# Reading a Nanobody Interface on a DUF86 Domain Protein

The surface at stake is a helical face of the target, joined by a short loop. The helices offer acidic side chains, some arginines, and greasy patches between them; the loop adds an aspartate and a proline. The target is a DUF86 domain-containing protein from Pseudonocardiaceae, and the binder is a nanobody, which grips with three loops (CDR1, CDR2, CDR3) and some framework. Every structure and binding outcome here is computed, not measured, and may be mistaken.

Target: MKRATPERLRDILEAANTAAQIRPSSRHEFDADLKAQLALTRLVEIIGEAANHVAPTVQQANSDVPWRAIIGMRHRITHGYFEMDLNALWQVLTVDLPEVLPRIEQILAEISAASAGHRADGRCAQEE

Starting binder: QVQLVESGGGLVQAGGSLRLSCAASGATSSLALVTWFRQAPGKEREFVAAVFWNGGAATYLPSVKGRFTISRDNAKNTVYLQMSSLKPEDTAVYYCGGRGKDWELGGLSDIYWGQGTQVTVSS

Computed backbone of the complex, before any changes:
């Protein structure tokens, strides 16, 4: 159990922030930029992998986040080795990720507060 | 099924304010997220702001951040978009869209759409 759920949530947020930094500002520029398309596809895969390692109990407690869809979104985007669904990738980057990331931040903050409370008073806190 | 109805649009001068409402009815317990989109003539529908139905986590399109505020009133099953410092480029039909739990990413096909409300910002 080397990398716990808070670190996995941070991985999601960091990869999404990196994706926002490198994403072209327009769909036209995005369509013309194969390097960005490949890098962004990899970042989406990293996000899905990190989400897959968030504890099942945390996923169940926060079922309004579409965990299964986040974990599997690379399959919606990639069509074998050399083809990407650019419409799907653009929608994930400009709509879906922005929609869910504030909730991911909130979940991380809640878990971190519970851990700080546990250390401060020496009592067991729920793992979340 | 969930039905969403927008209201509160209108004509306003640049620098002015409007509050849009998105009233939800039907099986609202199945909603996870409400998102405002907008569509200007000849353009594709674009994301503006979103808020989780429960818990209230919110996000914004960068160009509206600091000017628009999304909020939710549980008692009225209504999501609001408070728009201030409006600019002519904010002119669009504004739509609210609802997402149920476990929505598919990469498309807009899993959205309960409202019919839209026109916002026109004159210079």
């Amino acid at each position: 159990m080397k990398r716990a759920t808070p670190e996995r949530l941070r991985d999601i947020l960091e990869a999404a922030n990196t994706a926002a930094q490198i994403r072209p500002s327009s769909r036209h520029e995005f369509d013309a930029d194969l390097k960005a398309q490949l890098a962004l596809t990899r970042l989406v895969e990293i996000i899905g992998e990190a989400a897959n390692h968030v504890a099942p109990t945390v996923q169940q407690a926060n079922s309004d986040v579409p965990w299964r869809a986040i974990i599997g979104m690379r399959h919606r985007i990639t069509h074998g080795y050399f083809e990407m669904d650019l419409n799907a990738l653009w929608q994930v980057l400009t709509v879906d990720l922005p929609e869910v990331l504030p909730r991911i931040e909130q979940i991380l903050a809640e878990i971190s507060a519970a851990s700080a409370g546990h250390r401060a008073d020496g009592r067991c806190a729920q793992e979340e | 099924q969930v039905q969403l109805v927008e209201s509160g649009g209108g004509l306003v001068q640049a620098g002015g304010s409007l509050r849009l409402s998105c009233a939800a009815s039907g099986a609202t317990s199945s909603l996870a997220l409400v998102t405002w989109f907008r569509q200007a003539p000849g353009k594709e529908r674009e994301f503006v702001a979103a808020v989780f139905w429960n818990g209230g986590a919110a996000t914004y399109l960068p160009s509206v951040k600091g000017r628009f505020t999304i909020s939710r009133d549980n008692a009225k099953n209504t999501v609001y978009l408070q728009m201030s410092s409006l600019k002519p480029e904010d002119t669009a039909v504004y739509y609210c869209g609802g997402r149920g739990k476990d929505w598919e990413l990469g498309g807009l096909s899993d959205i309960y759409w409202g019919q839209g409300t026109q916002v026109t910002v004159s210079s």

Residues are numbered sequentially along each chain shown. In the starting model, the binder's Arg99 forms salt bridges with the target's Asp96 and Glu99, Leu105 fills a pocket lined by Pro66, Ala69, Ile70 and Met73, and Phe52 lies over Asp64, Val100 and Arg103. Each trial below tests swaps on the parent sequence, meaning the best design so far.

1. What is the binding verdict on A50L with A58L, both in CDR2? Prediction: unfavorable, with much weaker binding, so the parent sequence stays. Residue 50 rests on the target's Glu99 before and after, and residue 58 only grazes the helix. Yet the whole binder shifts, and Ala32 and Leu33 lose their contacts with Asp64 and Glu99. A likely reason is that the two leucines add bulk where there is little room; the trial cannot say which matters more.

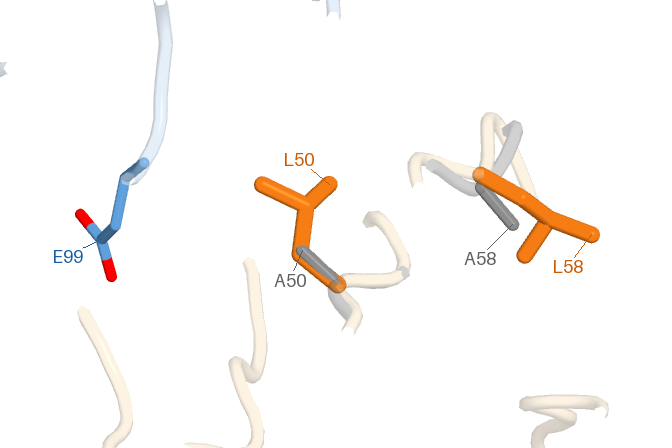
The A50L and A58L swaps near the target's Glu99, with the old side chains gray, the new ones orange and the target's residues blue. The close-ups each come from a single predicted structure, whose polar contacts are dashed; the text follows the consensus of the predictions, so the two can differ.

2. Would L33T, in CDR1, compromise the hold of the binder on the target? Prediction: yes, severely, and the parent sequence is kept. Leu33 lies against the target's Glu99, while Thr33 hardly reaches it. Neighboring contacts go too: Ala32 with Asp64, Phe47 with Val95, and Ala57 with Arg103. The inference is that threonine, smaller and more polar, fills this spot poorly.

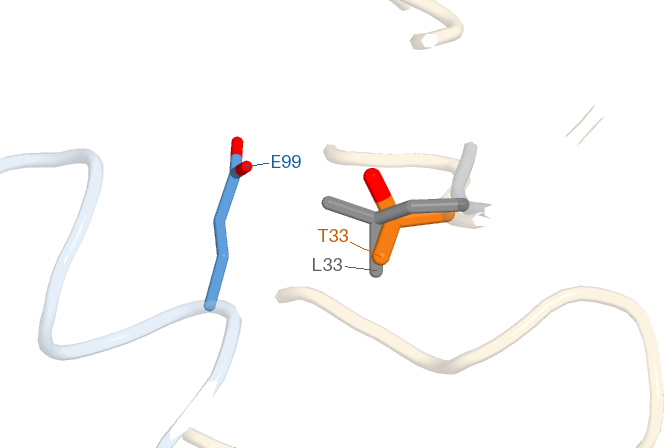
The L33T swap beside the target's Glu99.

3. For the S109E variant, in CDR3, which way does binding to the target move? Prediction: upward; binding improves, and S109E joins the parent sequence. Neither Ser109 nor Glu109 keeps a steady contact with the target in these models, so the contacts do not explain the gain. The swap does add a negative charge, but its role here stays open.

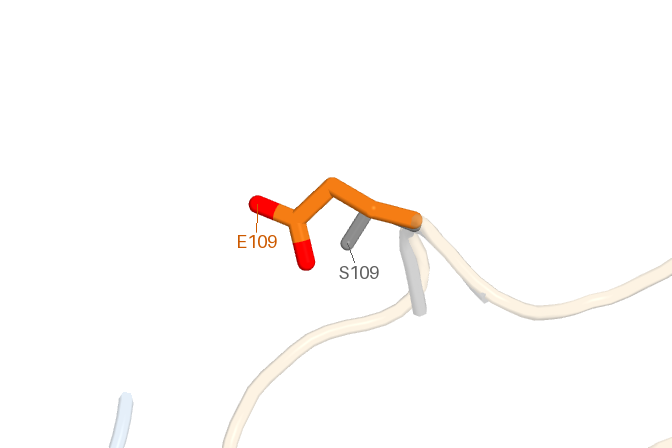
The S109E swap, with no target residue close enough to be drawn.

4. Does binding rise after W103L with E104Q, neighbors in CDR3? Prediction: no, it falls a long way, and neither swap is kept. Trp103 covers the target's Pro66 and Val100; Leu103 keeps only Pro66. Gln104 gains a hydrogen bond to Arg76, but Ala32 loses Asp64 and Leu105 loses Pro66. Leucine's smaller, non-aromatic side chain plausibly covers less surface, though the two swaps are not separated.

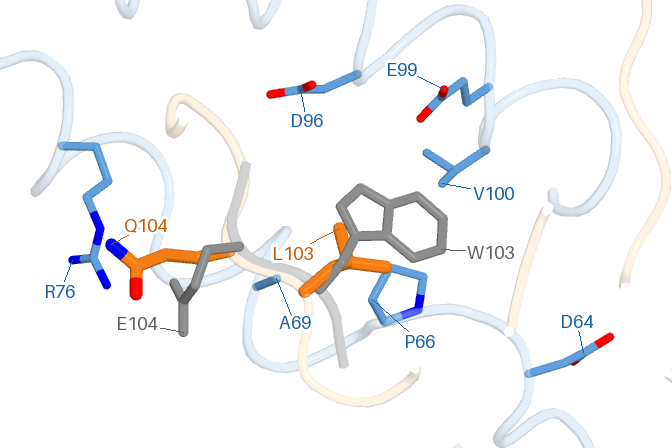
The W103L and E104Q swaps among the target's Asp64, Pro66, Ala69, Arg76, Asp96, Glu99 and Val100.

5. What is the binding verdict on A32G, in CDR1? Prediction: unfavorable; binding is much weaker, and the parent sequence is unchanged. Ala32 touches the target's Asp64, and Gly32, with no side chain, does not. Trp103 picks up Asp96, but Ala57, Thr59 and Leu105 each lose a proline contact, with Pro102, Pro98 and Pro66 in turn. Even a single methyl group may matter here, perhaps also because glycine leaves the loop more flexible.

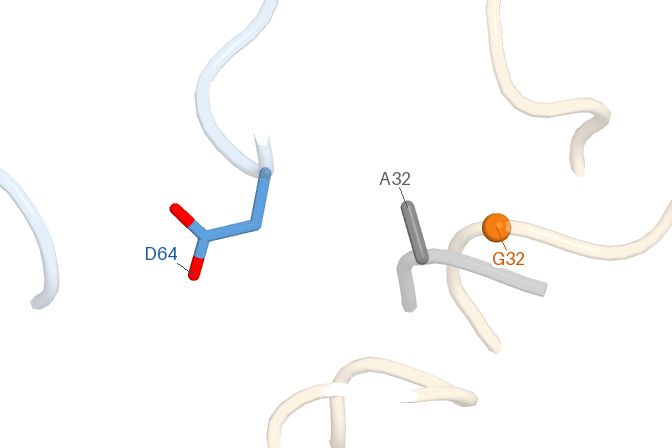
The A32G swap next to the target's Asp64.

6. Would R99S with L105I, both in CDR3, compromise the binder's hold? Prediction: yes, to a large degree, so both are dropped. In the parent sequence, Arg99 pairs with the target's Asp96 and Glu99, and Leu105 sits against Pro66, Ala69, Ile70, Met73 and Asp96. The variant has no reliably modelled placement, so its new contacts cannot be read. Serine carries no charge to answer the two acids, a likely part of the loss, but the share due to L105I is unknown.

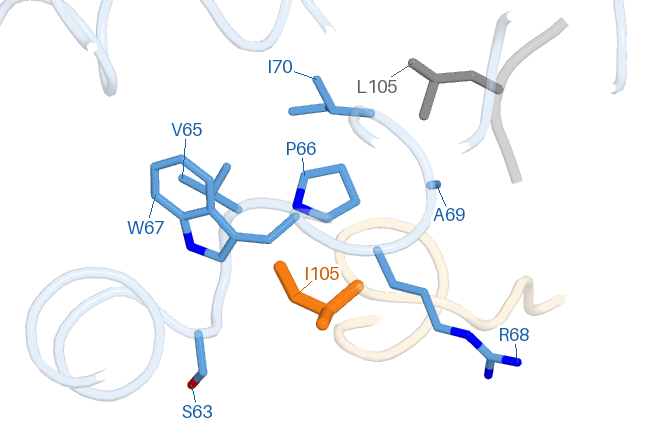
The L105I swap near the target's Ser63, Val65, Pro66, Trp67, Arg68, Ala69 and Ile70, with the variant laid onto the earlier design's pose.

7. For the A50P and L108I variant, which way does binding move? Prediction: sharply downward, and the parent sequence holds its place. Pro50, in CDR2, moves onto the target's Pro102, where Ala50 only brushes Glu99. Ile108, in CDR3, still lies on Gln91, as Leu108 does. Contacts vanish elsewhere: Ala32 with Asp64, Phe52 with Val100, and Ala57 with Pro102. Proline's rigidity may disturb CDR2, though the paired swaps leave this unproven.

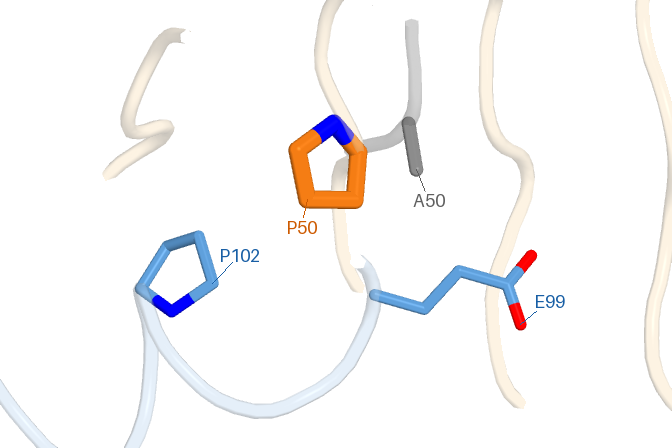
The A50P swap near the target's Glu99 and Pro102.

8. Does binding rise after T35L, in CDR1, with G55F, in CDR2? Prediction: no, it falls heavily, and neither swap is carried forward. Thr35 hydrogen-bonds to the target's Glu99, and Gly55 just grazes Gln106. The variant's pose is too uncertain to show what replaces them. Leucine cannot make a side-chain hydrogen bond, which may cost the Glu99 contact, but the effect of Phe55 is not isolated.

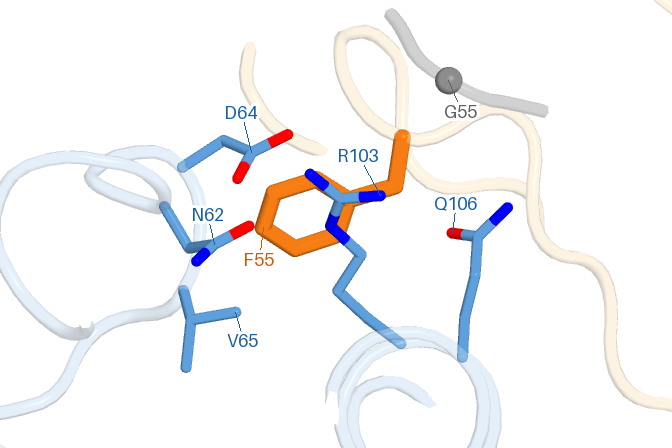
The G55F swap near the target's Asn62, Asp64, Val65, Arg103 and Gln106, with the variant laid onto the earlier design's pose.

9. What is the binding verdict on R99Y with D102T, both in CDR3? Prediction: unfavorable, with far weaker binding, and the parent sequence remains. Arg99 bridges the target's Asp96 and Glu99, while Asp102 makes only slight contact with Pro66. Again the model offers no dependable pose for the variant. Tyrosine is large but uncharged, so losing the positive charge between two acids is a reasonable inference, with D102T's part unresolved.

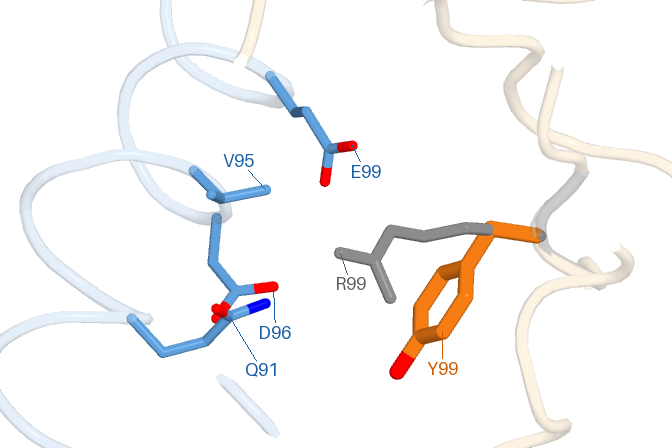
The R99Y swap near the target's Gln91, Val95, Asp96 and Glu99, with the variant laid onto the earlier design's pose.

10. Would G55A, in CDR2, compromise the hold on the target? Prediction: unlikely; the hold tightens, and G55A enters the parent sequence. Gly55 has only a passing contact with the target's Gln106. Ala55 rests on Arg103, and its backbone hydrogen-bonds to Gln106. The small added methyl group probably supplies contact without crowding.

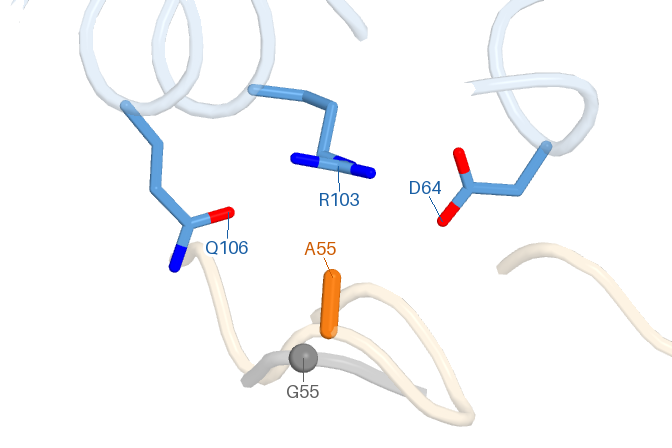
The G55A swap near the target's Asp64, Arg103 and Gln106.

11. For the variant with F52W, in CDR2, and L108F, in CDR3, which way does binding move? Prediction: upward; binding improves, and both swaps are carried forward. Trp52 keeps Phe52's contacts with the target's Asp64, Val100 and Arg103, adds Val65, and hydrogen-bonds to the backbone of Glu99. Phe108 stays on Gln91, as Leu108 does. Lys101 gains Asp64, while Ala57 loses Arg103. Tryptophan is larger than phenylalanine and can hydrogen-bond, which may help, but this trial does not divide the credit.

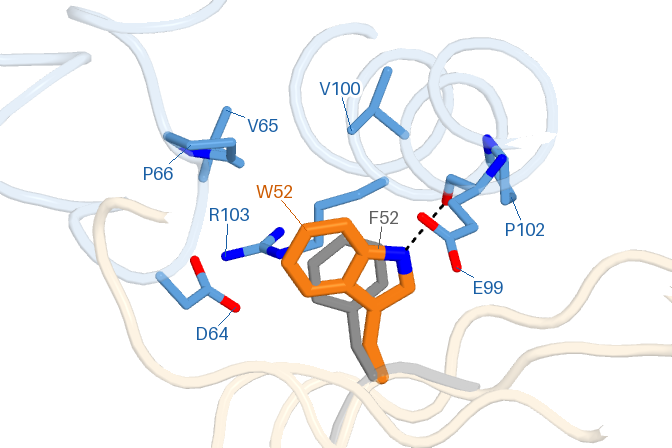
The F52W swap among the target's Asp64, Val65, Pro66, Glu99, Val100, Pro102 and Arg103.

12. Does binding rise after L33R, in CDR1, with E109Q, in CDR3? Prediction: no, it falls steeply, and the parent sequence stands. Arg33 still lies on the target's Glu99 and adds a salt bridge to it. On the other side, Glu109, which now pairs with Arg76 in the parent model, gives way to Gln109 with no steady contact. The binder shifts, and Trp52 loses its hydrogen bond to Glu99's backbone. Neutral glutamine cannot replace that salt bridge, though the blame cannot be split.

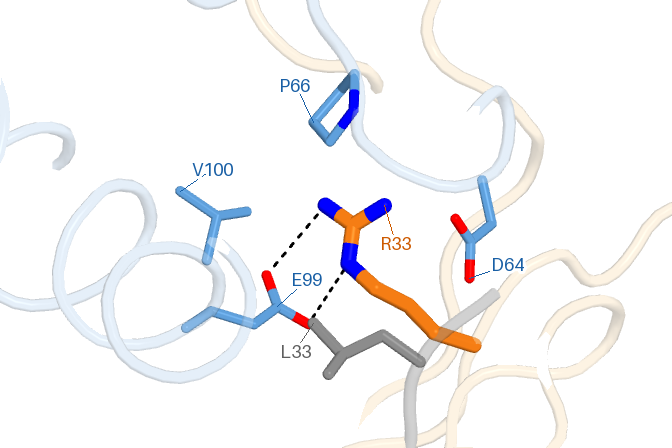
The L33R swap near the target's Asp64, Pro66, Glu99 and Val100.

13. What is the binding verdict on D102L with W103K, side by side in CDR3? Prediction: unfavorable, with much weaker binding, so both are set aside. Leu102 gains a contact with the target's Pro66, but Lys103 has no steady contact where Trp103 covers Pro66 and Val100. Leu105 also slips off Ala69 and Ile70. Lysine is charged and flexible, probably a poor stand-in for a broad aromatic ring on this greasy patch.

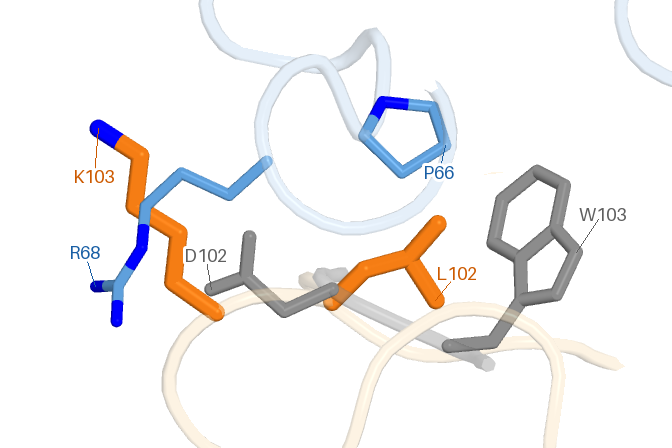
The W103K and D102L swaps near the target's Pro66 and Arg68, with the old binder laid onto the new pose.

14. Would A55N, in CDR2, compromise the binder's hold? Prediction: yes, badly, and Ala55 stays. Asn55 gains a hydrogen bond to the target's Asp64 but gives up Ala55's packing on Arg103 and backbone hydrogen bond to Gln106. Trp52 loses Val65, and Ala57 loses Pro102. The inference is that one new polar contact does not repay the larger, polar side chain's disturbance of this snug spot.

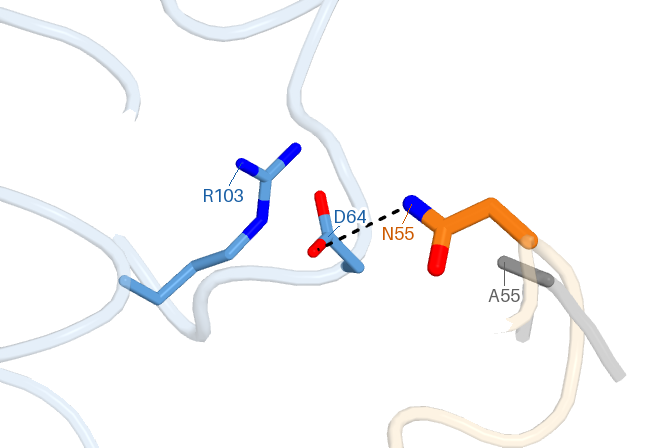
The A55N swap near the target's Asp64 and Arg103, with the old binder laid onto the new pose.

15. For the G106H and G107R variant, in CDR3, which way does binding move? Prediction: strongly downward, and both glycines remain. His106 keeps the backbone hydrogen bond to the target's Asp96 and adds contact with Gln91. Arg107 loses Gly107's backbone hydrogen bond to Gln91 and barely meets Arg76, a residue of like charge. Bulky side chains in place of two glycines plausibly strain this close-fitting turn of the chain.

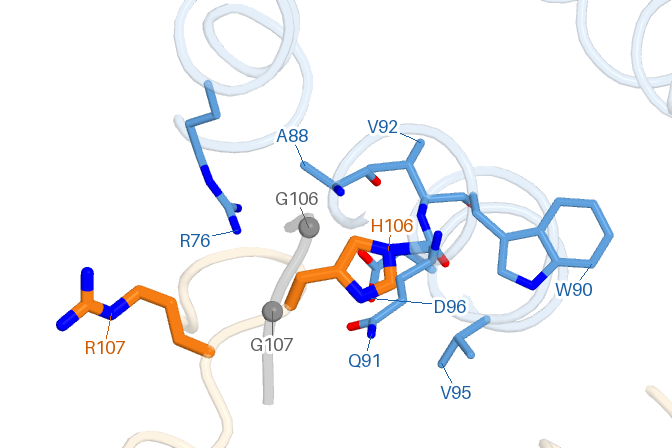
The G106H and G107R swaps near the target's Arg76, Ala88, Trp90, Gln91, Val92, Val95 and Asp96.

16. Does binding rise after A32F, in CDR1, with A57V, in CDR2? Prediction: no, it drops far, and the parent sequence is retained. Phe32 loses Ala32's contact with the target's Asp64, and Val57 trades Pro102 for Arg103. The pose shifts: Phe108 gains Ala69, but Trp52 loses both Val65 and its hydrogen bond to Glu99's backbone. Extra bulk at one or both positions is the likely trouble.

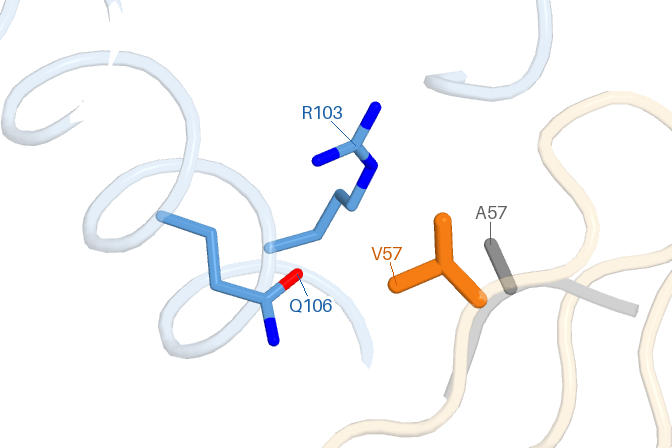
The A57V swap near the target's Arg103 and Gln106, with the old binder laid onto the new pose.

17. What is the binding verdict on D102E, in CDR3? Prediction: indifferent, with no real change, so the swap is not adopted. Asp102 only skims the target's Pro66, and Glu102 has no steady contact. Phe47 loses Val95, with little apparent cost. Both side chains carry the same negative charge, which fits a flat result.

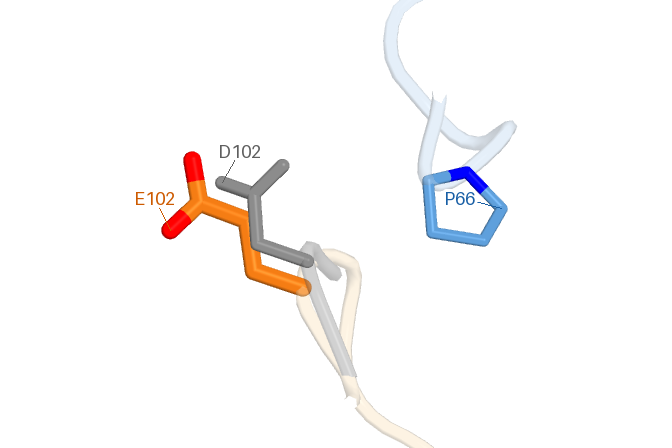
The D102E swap near the target's Pro66.

18. Would W52F, in CDR2, compromise the hold on the target? Prediction: yes, binding weakens, and Trp52 stays. Phe52 keeps the target's Asp64 and Arg103 but loses Val65, Val100 and the hydrogen bond to Glu99's backbone. Ala57 regains Arg103, while Lys101 loses Asp64. With Phe108 unchanged, this trial isolates residue 52 and suggests that tryptophan's size and hydrogen-bonding ability help here.

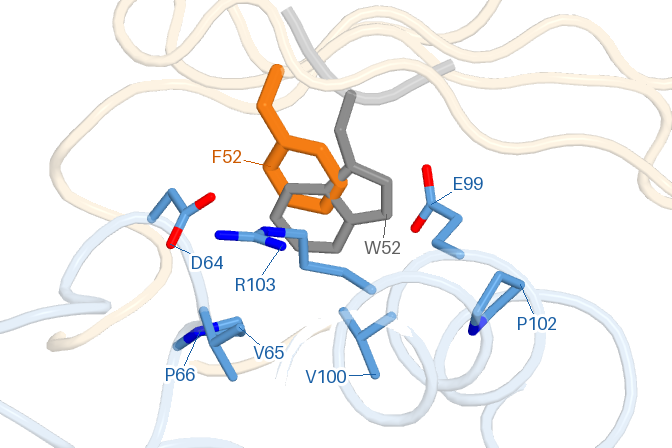
The W52F swap among the target's Asp64, Val65, Pro66, Glu99, Val100, Pro102 and Arg103.

The overall best is therefore the parent sequence set in trial 11, carrying S109E, G55A, F52W and L108F. It is predicted to bind far better than the starting design.

Final binder: QVQLVESGGGLVQAGGSLRLSCAASGATSSLALVTWFRQAPGKEREFVAAVWWNAGAATYLPSVKGRFTISRDNAKNTVYLQMSSLKPEDTAVYYCGGRGKDWELGGFEDIYWGQGTQVTVSS

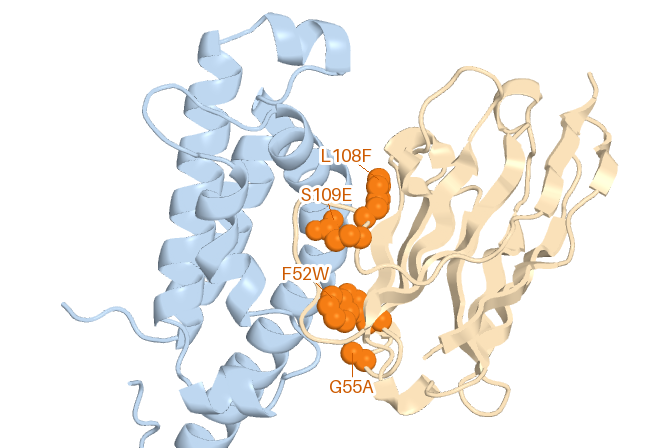
The whole final complex, with the target pale blue, the binder pale orange, and the side chains that differ from the start shown as orange spheres.

What does this target want from a binder? The predictions favor a broad aromatic at position 52, with tryptophan ahead of phenylalanine, across Asp64, Val65, Val100 and Arg103. They favor a small alanine at 55: glycine does less, and asparagine does much worse. In CDR1, alanine at 32 and leucine at 33 look hard to replace, since glycine and threonine each fail alone in the predictions, and a new salt bridge from arginine at 33 does not rescue its paired variant.

In CDR3, the models favor a positive charge at 99 facing Asp96 and Glu99, a tryptophan at 103 over Pro66 and Val100, a leucine at 105 in the greasy pocket, and glycines at 106 and 107. Those lessons rest on paired swaps, so they are less certain. Glutamate at 109 is favored over serine, and the final model pairs it with Arg76. Phenylalanine at 108 arrives only alongside Trp52, so its own value is unknown. Position 102 tolerates either acid.

The main things to avoid are added bulk in the tight parts of CDR1 and CDR2, loss of charge opposite the target's acids, and a single new polar contact bought by disturbing the packing around it.